# Nanobody variants against N-(5'-phosphoribosyl)anthranilate isomerase

The target, bacterial N-(5'-phosphoribosyl)anthranilate isomerase: MVKVKICGITNLEDALFCAKEGADYIGVITYPKSPRYTSKEKRLEIIKALEGLNVKKVAVVVNEPYEFIKELLDEGFDLIQLHGDEDIELGKRVGLDKVIKVFRVKEEIPKVGEWEKAYAILLDTFSKEAYGGTGKTFNWEIAKKLVEEGHKVFLSGGLNPENVKEGIEFVKPYGVDVSSGVEKEKGKKDFKKVREFIKRTKSE

The starting nanobody, numbered sequentially along its chain: QVQLQESGGGLVQAGGSLRLSCAASGNIEDYLLVGWYRQAPGKEREFVAGIILGEAYYADSVKGRFTISRDNAKNTVYLQMNSLKPEDTAVYYCAALDDEESKWYWGQGTQVTVSS

Computed backbone of the complex, before any changes:
Amino acid sequence: MVKVKICGITNLEDALFCAKEGADYIGVITYPKSPRYTSKEKRLEIIKALEGLNVKKVAVVVNEPYEFIKELLDEGFDLIQLHGDEDIELGKRVGLDKVIKVFRVKEEIPKVGEWEKAYAILLDTFSKEAYGGTGKTFNWEIAKKLVEEGHKVFLSGGLNPENVKEGIEFVKPYGVDVSSGVEKEKGKKDFKKVREFIKRTKSE
Amino acid sequence: QVQLQESGGGLVQAGGSLRLSCAASGNIEDYLLVGWYRQAPGKEREFVAGIILGEAYYADSVKGRFTISRDNAKNTVYLQMNSLKPEDTAVYYCAALDDEESKWYWGQGTQVTVSS
């Protein structure tokens, strides 16, 4: 069954709703320039509320030093999503089994081999050009190839309730990741869209 | 849709107590969140306490001093506010969040003023 990651959670009610509806992963962005940035005070509230629930808590960082990442793990995050240009040595220091490494897919198959032992890789496949009018892109073909090579892949980039089932059928990923595609406004989730996204991802 | 009516606000000296009540026109168990927010002059509305999915949650600034509870038979939510500080001065709003409609409902608000 394909896993669901809801990223950009900024508040208690959105976190708890997503967990109730069956999200497998909740993402909290710690990069201050993001419109979905969540302060330390709010992320601690979210972590505490999700304690004991069947959902993994993911902290998203962009080129942060190990000490900051260590702090996030001590706060109770289960996984660290490395969303910048972080090298493998940082990943090893964090512990690869706790790392999701992000690659932005741009016309080439990214060199993911050194991250083979990471918890997963996340492929941001966003493209402005639709393929065949179906939402498929050349970047989904790249993601499909990496899945066929045996990589544990989160498909990400421009997903929403309308295209997620096509993405799953074509790529066959370990999981799907969504942020703005299920929002009513930046940093606030639309509960109908979240419910539909989860339903379409989890249906057979 | 639910209608919410707050009561119990007023003027109190620092260190004192107040109990706010919020009477709901419908079954409060049907809502993802029922609880209390507050807004001080010149500030944004902020979370105080809420029952979310049947569990109580509190803002750090009120932990240990405020207690949220509900009486399902009366469709009423309470906020017991102890050890009040001047910083607690605000309009307190009862809130309910309907996750089926993705919609918030708010009361009219009740003023709490804490003098030193």

All structures and binding effects here are computed rather than measured, and they may be mistaken.

## Leu32Ala + Tyr57Ile

Problem: Characterise the binding outcome of Leu32Ala + Tyr57Ile against the starting design, our reference.

Solution: Predicted binding is severely impaired. In the reference, Leu32 in CDR1 rests on the target's Phe17 and Phe191, while Tyr57 in CDR2 covers its Leu12, Leu16 and Ala49. The variant has no reliable pose. Both swaps shrink side chains on hydrophobic surface, but this pair cannot tell us which matters.

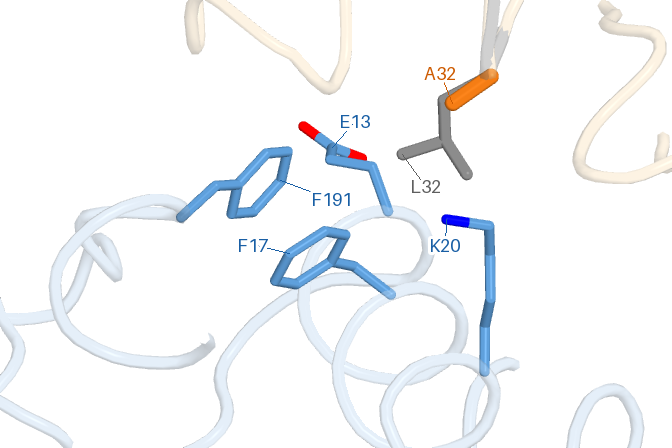
Leu32Ala on the reference pose, with the old side chain gray, the new one orange, and target Glu13, Phe17, Lys20 and Phe191 blue. These views use one predicted model apiece and draw its polar contacts as dashes; only those that persist from model to model count as bonds in the text.

## Asp99Glu

Problem: Would the Asp99Glu variant outcompete the reference for the target?

Solution: No, it is predicted to lose heavily. Asp99 in CDR3 forms salt bridges with the target's Lys20 and Arg195 and lies against Phe17 and Phe191, close to the like-charged Glu21. Glutamate keeps the charge, yet no convincing complex emerges. Its extra methylene may misplace the carboxylate in this particular design.

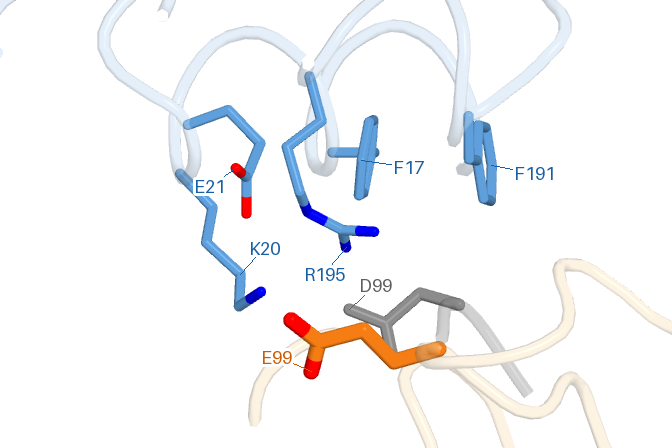
Asp99Glu on the reference pose, with target Phe17, Lys20, Glu21, Phe191 and Arg195.

## Trp104Thr

Problem: What does Trp104Thr do to binding?

Solution: It greatly weakens predicted binding. Trp104 in CDR3 leans on the target's Glu13, and with threonine the binder cannot be placed reliably. A small, polar side chain probably offers too little nonpolar surface here.

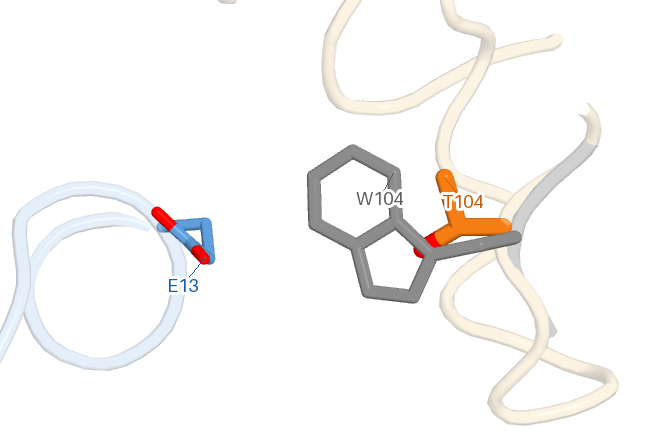
Trp104Thr on the reference pose, with target Glu13.

## Leu53Glu

Problem: Characterise the effect of Leu53Glu on binding.

Solution: Modelled binding is badly impaired. Leu53 in CDR2 touches the target's Leu16 and Lys20. Glutamate could in principle pair with that lysine, but the pose becomes uncertain. The site seems to favor nonpolar contact with the leucine and the lysine's hydrocarbon stem.

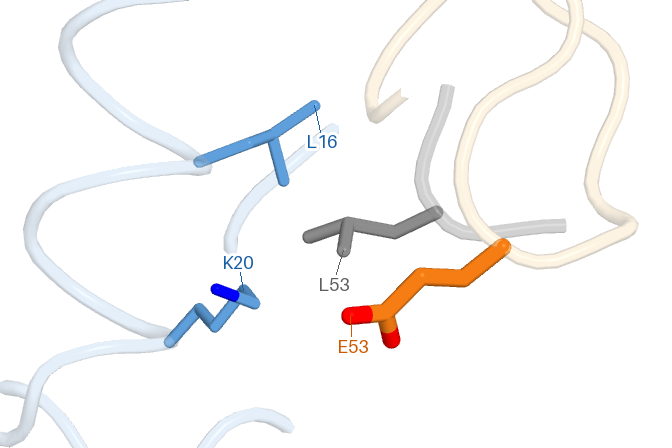
Leu53Glu on the reference pose, with target Leu16 and Lys20.

## Asp99Leu + Trp104Lys

Problem: Would Asp99Leu + Trp104Lys outcompete the reference?

Solution: No, it is expected to fall far behind, and it yields no dependable pose. Leucine cannot form Asp99's salt bridges to the target's Lys20 and Arg195. Lysine might attract the target's Glu13, but gives up Trp104's broad packing face. Either swap could be responsible.

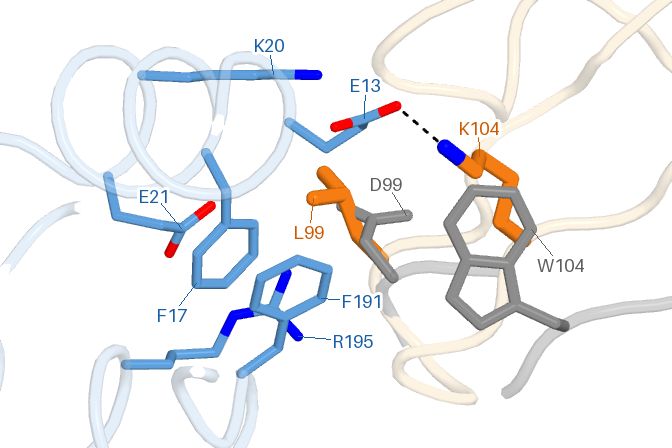
Asp99Leu + Trp104Lys, with target Glu13, Phe17, Lys20, Glu21, Phe191 and Arg195.

## Glu101Asp

Problem: What does Glu101Asp do to binding?

Solution: It sharply weakens computed binding. Glu101 in CDR3 only grazes the target's Lys192, yet the shorter acid leaves the complex poorly defined. So faint a contact does not explain so large a loss.

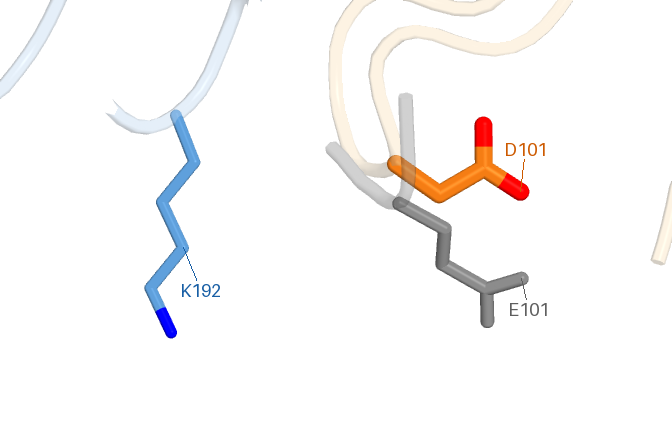
Glu101Asp, with target Lys192.

## Tyr57Asn

Problem: Characterise the binding outcome of Tyr57Asn.

Solution: Predicted binding is much poorer. The binder's Tyr57 spans the target's Leu12, Leu16 and Ala49, whereas the asparagine variant finds no trustworthy placement. A short amide is probably a poor cover for this hydrophobic patch.

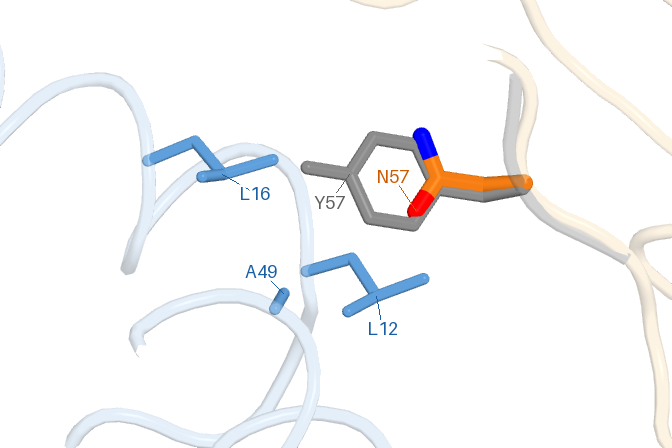
Tyr57Asn on the reference pose, with target Leu12, Leu16 and Ala49.

## Tyr57Ile

Problem: Would Tyr57Ile on its own outcompete the reference?

Solution: No, it is predicted to lose by a wide margin. Isoleucine is chemically suited to the target's Leu12, Leu16 and Ala49, but lacks tyrosine's reach and flat shape, and the pose is again unreliable. This swap alone could account for the earlier result with Leu32Ala, so the alanine's own effect remains unknown.

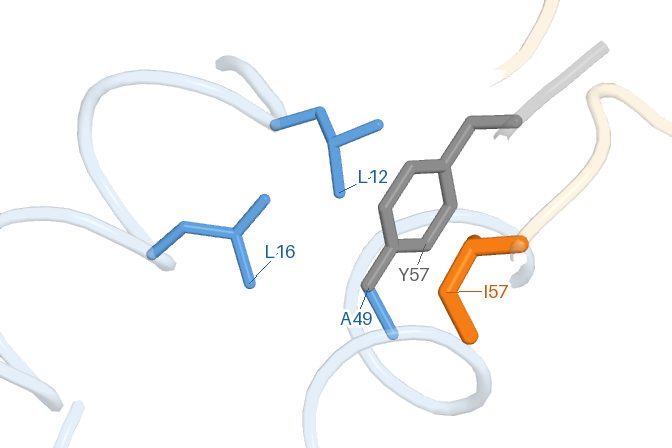
Tyr57Ile, with target Leu12, Leu16 and Ala49.

## Trp104Ile

Problem: What does Trp104Ile do to binding?

Solution: Nothing notable; predicted binding holds steady. Ile104 keeps tryptophan's contact with the target's Glu13 and adds Phe191. The binder also shifts. Its Leu32 trades target Phe191 for Leu16 and Lys20, its Leu53 lets go of those two, and its Leu33 meets Leu16.

Isoleucine and threonine branch alike, so their different outcomes suggest that nonpolar bulk matters at this position. With no clear gain, the reference keeps Trp104.

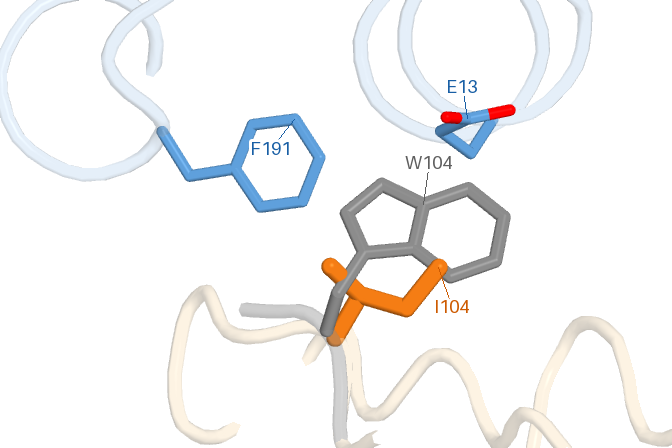
Trp104Ile, with the old binder laid onto the new pose, beside target Glu13 and Phe191.

## Leu53Gly

Problem: Characterise the effect of Leu53Gly on binding.

Solution: Computed binding is strongly impaired, and no credible pose remains. Glycine removes the side chain that meets the target's Leu16 and Lys20, and may loosen CDR2. Since glutamate also fares badly, losing the leucine may matter more than introducing a charge.

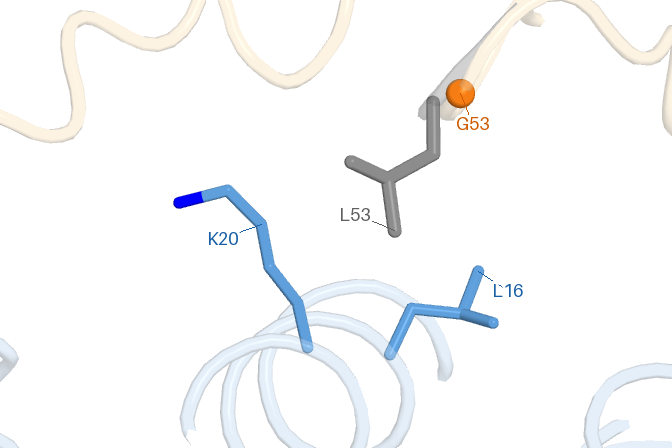
Leu53Gly on the reference pose, with target Leu16 and Lys20.

## Tyr57Phe

Problem: Would the Tyr57Phe variant outcompete the reference?

Solution: No, it is expected to lose badly. Phenylalanine retains the ring that covers the target's Leu12, Leu16 and Ala49, yet the binder has no secure placement. All three replacements at this position lack tyrosine's hydroxyl, but the reference shows no hydrogen bond from it to the target, so the contacts leave this result unexplained.

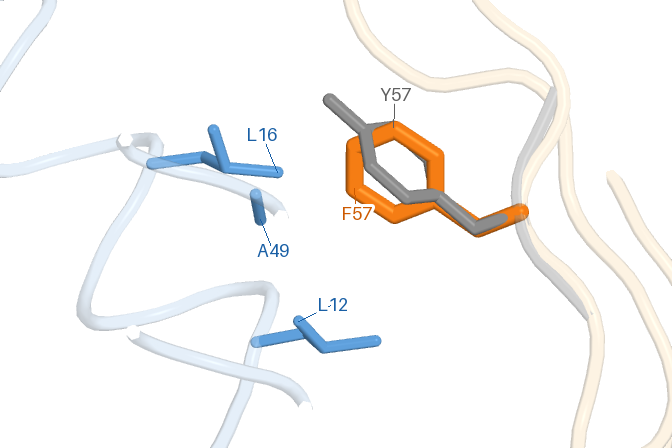
Tyr57Phe on the reference pose, with target Leu12, Leu16 and Ala49.

## Glu100Tyr

Problem: What does Glu100Tyr do to binding?

Solution: It strengthens predicted binding. Position 100 in CDR3 only brushes the target's Lys192 and Arg195, both before and after the swap, so its contacts do not explain the gain. One fewer negative charge in a very acidic loop might help the loop settle. This variant becomes the reference.

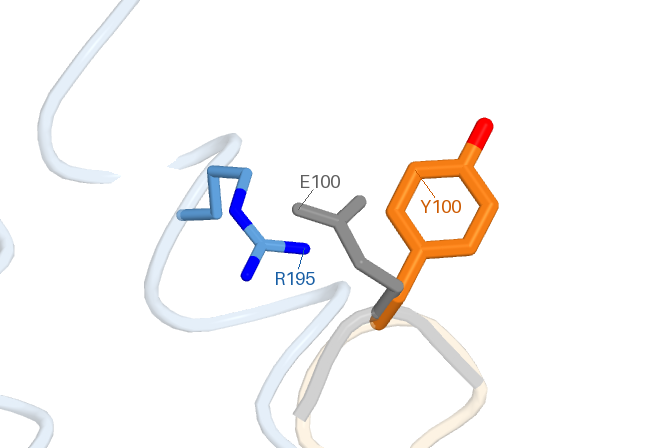
Glu100Tyr, with target Arg195.

## Glu101Trp + Trp104Gln

Problem: Characterise the binding outcome of Glu101Trp + Trp104Gln.

Solution: Modelled binding drops steeply. In the current reference, Glu101 forms a salt bridge with the target's Lys192, and Trp104 still rests on its Glu13. The swaps remove that acid and make position 104 smaller and more polar, leaving no reliable pose. Their effects cannot be separated.

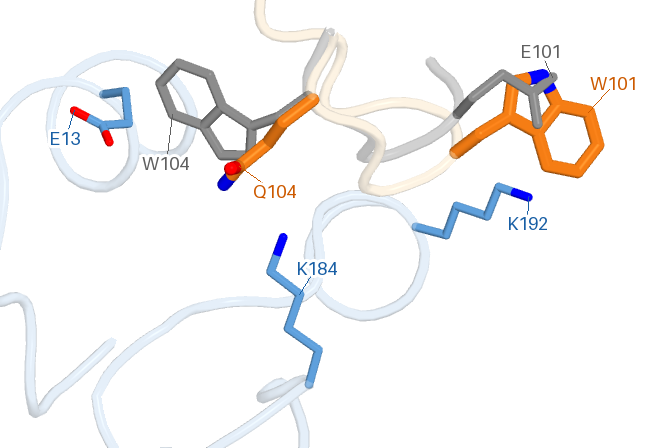
Glu101Trp + Trp104Gln on the reference pose, with target Glu13, Lys184 and Lys192.

## Leu32Phe

Problem: Would the Leu32Phe variant outcompete the reference?

Solution: Yes, it is predicted to win by a wide margin. In this reference, Leu32 reaches only the target's Phe191. Phe32 keeps that contact and adds Glu13, Leu16, Phe17 and Lys20. The larger ring appears to fill the space between these helical residues, meeting both aromatic neighbors and the stems of charged ones.

The framework gains too: binder Tyr37 hydrogen-bonds to target Glu13, and Phe47 meets target Leu12. Binder Asp60 moves away from the like-charged Glu41 and gains a backbone hydrogen bond with target Glu45, while binder Leu53 loses target Leu16. The new reference carries Leu32Phe + Glu100Tyr.

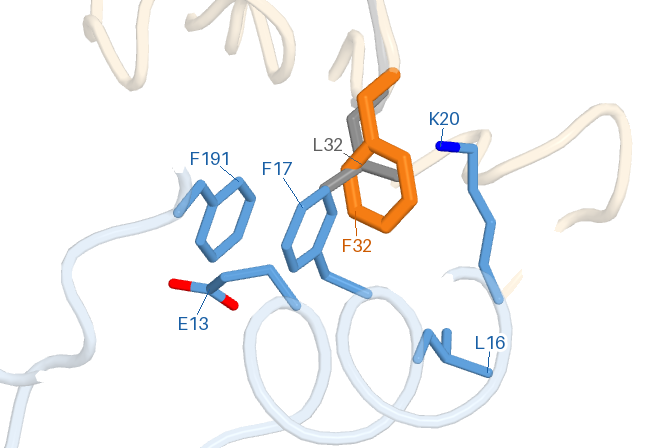
Leu32Phe, with target Glu13, Leu16, Phe17, Lys20 and Phe191.

## Glu55Arg + Asp99Glu

Problem: What does Glu55Arg + Asp99Glu do to binding?

Solution: The pair strengthens computed binding. Position 55 in CDR2 makes no lasting target contact as either residue. In this reference, Asp99 has a salt bridge to the target's Lys20 and a backbone hydrogen bond with Arg195. Glu99 forms salt bridges to both, still lying against Phe17 and Phe191 and near Glu21. Binder Tyr100 now rests on target Arg195, while Tyr37 loses its bond to target Glu13.

Recall that Asp99Glu alone is predicted to harm the starting design badly. The longer acid may suit the interface once Phe32 and Tyr100 are present, or Arg55 may help indirectly, so neither swap can take the credit. Both join the reference.

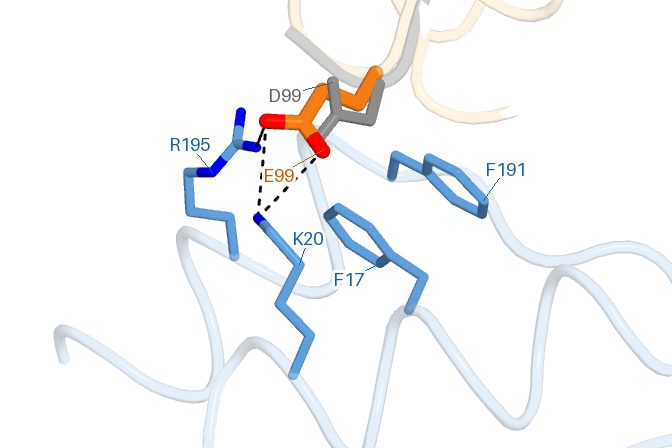
Asp99Glu, with target Phe17, Lys20, Phe191 and Arg195.

## Ser102Glu

Problem: Characterise the effect of Ser102Glu on binding.

Solution: Predicted binding is greatly impaired. Ser102 in CDR3 nestles against the target's Asp190 and Phe191, making side-chain and backbone hydrogen bonds with Lys184 and another to the backbone of Phe191. Glu102 keeps the packing and the bond to Phe191, but exchanges the Lys184 hydrogen bonds for a salt bridge and brings negative charge close to Asp190.

Binder Ile52 and Tyr57 also lose target Leu12. The salt bridge apparently cannot make up for the repulsion and the disturbed fit.

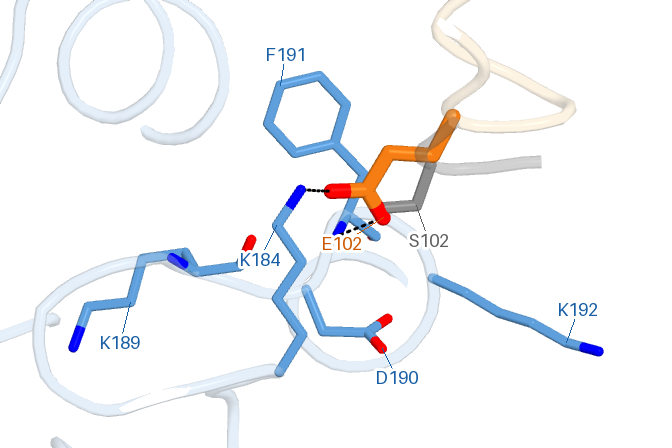
Ser102Glu, with target Lys184, Lys189, Asp190, Phe191 and Lys192.

## Ser102Phe

Problem: Would the Ser102Phe variant outcompete the reference?

Solution: No, it is predicted to trail far behind. Phe102 lies against the target's Phe191, Lys192 and Arg195, but makes none of serine's hydrogen bonds. Binder Phe32 loses target Glu13 and Phe191, and Ile52 loses target Leu12. New hydrogen bonds, from Tyr37 to target Glu13 and a backbone one between Glu99 and target Arg195, do not appear to compensate.

Both a charged and a neutral larger residue fare poorly, which suggests that serine's small size and hydrogen bonding are what suit this site. The reference keeps Ser102.

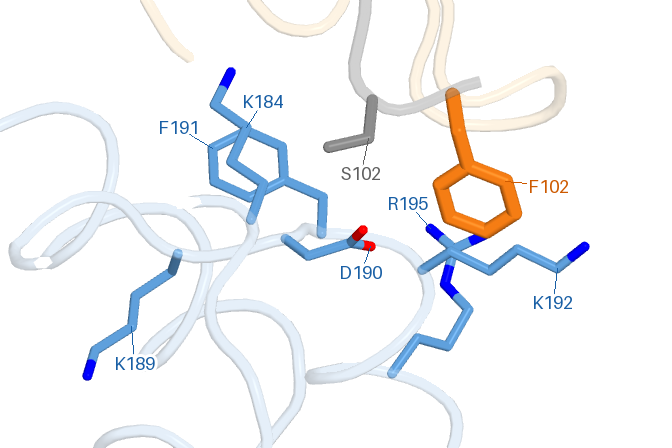
Ser102Phe, with target Lys184, Lys189, Asp190, Phe191, Lys192 and Arg195.

## What this target wants from a binder

The best design carries Leu32Phe + Glu55Arg + Asp99Glu + Glu100Tyr. It has a confidently modelled interface and is predicted to bind far better than the starting nanobody.

Its sequence: QVQLQESGGGLVQAGGSLRLSCAASGNIEDYFLVGWYRQAPGKEREFVAGIILGRAYYADSVKGRFTISRDNAKNTVYLQMNSLKPEDTAVYYCAALDEYESKWYWGQGTQVTVSS

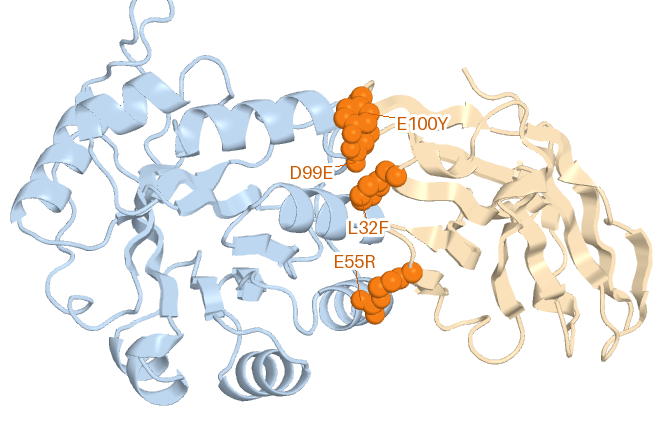
The final complex, with the target pale blue, the binder pale orange, and side chains that differ from the start as orange spheres.

The predictions favor broad hydrophobic cover of the target's Leu12, Leu16, Phe17 and Phe191. Phenylalanine at binder position 32 is central, supported by Phe47, Ile52 and Leu97. Position 57 favors tyrosine, even over phenylalanine, and position 53 favors leucine against target Lys20. Position 104, beside target Glu13, accepts a bulky nonpolar residue, either tryptophan or isoleucine.

In CDR3, the predictions favor an acid at 99 that reaches the target's Lys20 and Arg195, with glutamate favored only in the company of Phe32, Arg55 and Tyr100. They also favor tyrosine at 100, glutamate kept at 101, and a small serine at 102 that hydrogen-bonds to target Lys184 and the Phe191 backbone.

They argue against trimming the hydrophobic contacts or making them polar, enlarging position 102, and adding negative charge beside target Asp190. Even conservative swaps can carry a large predicted cost, so each needs judging within the design that carries it.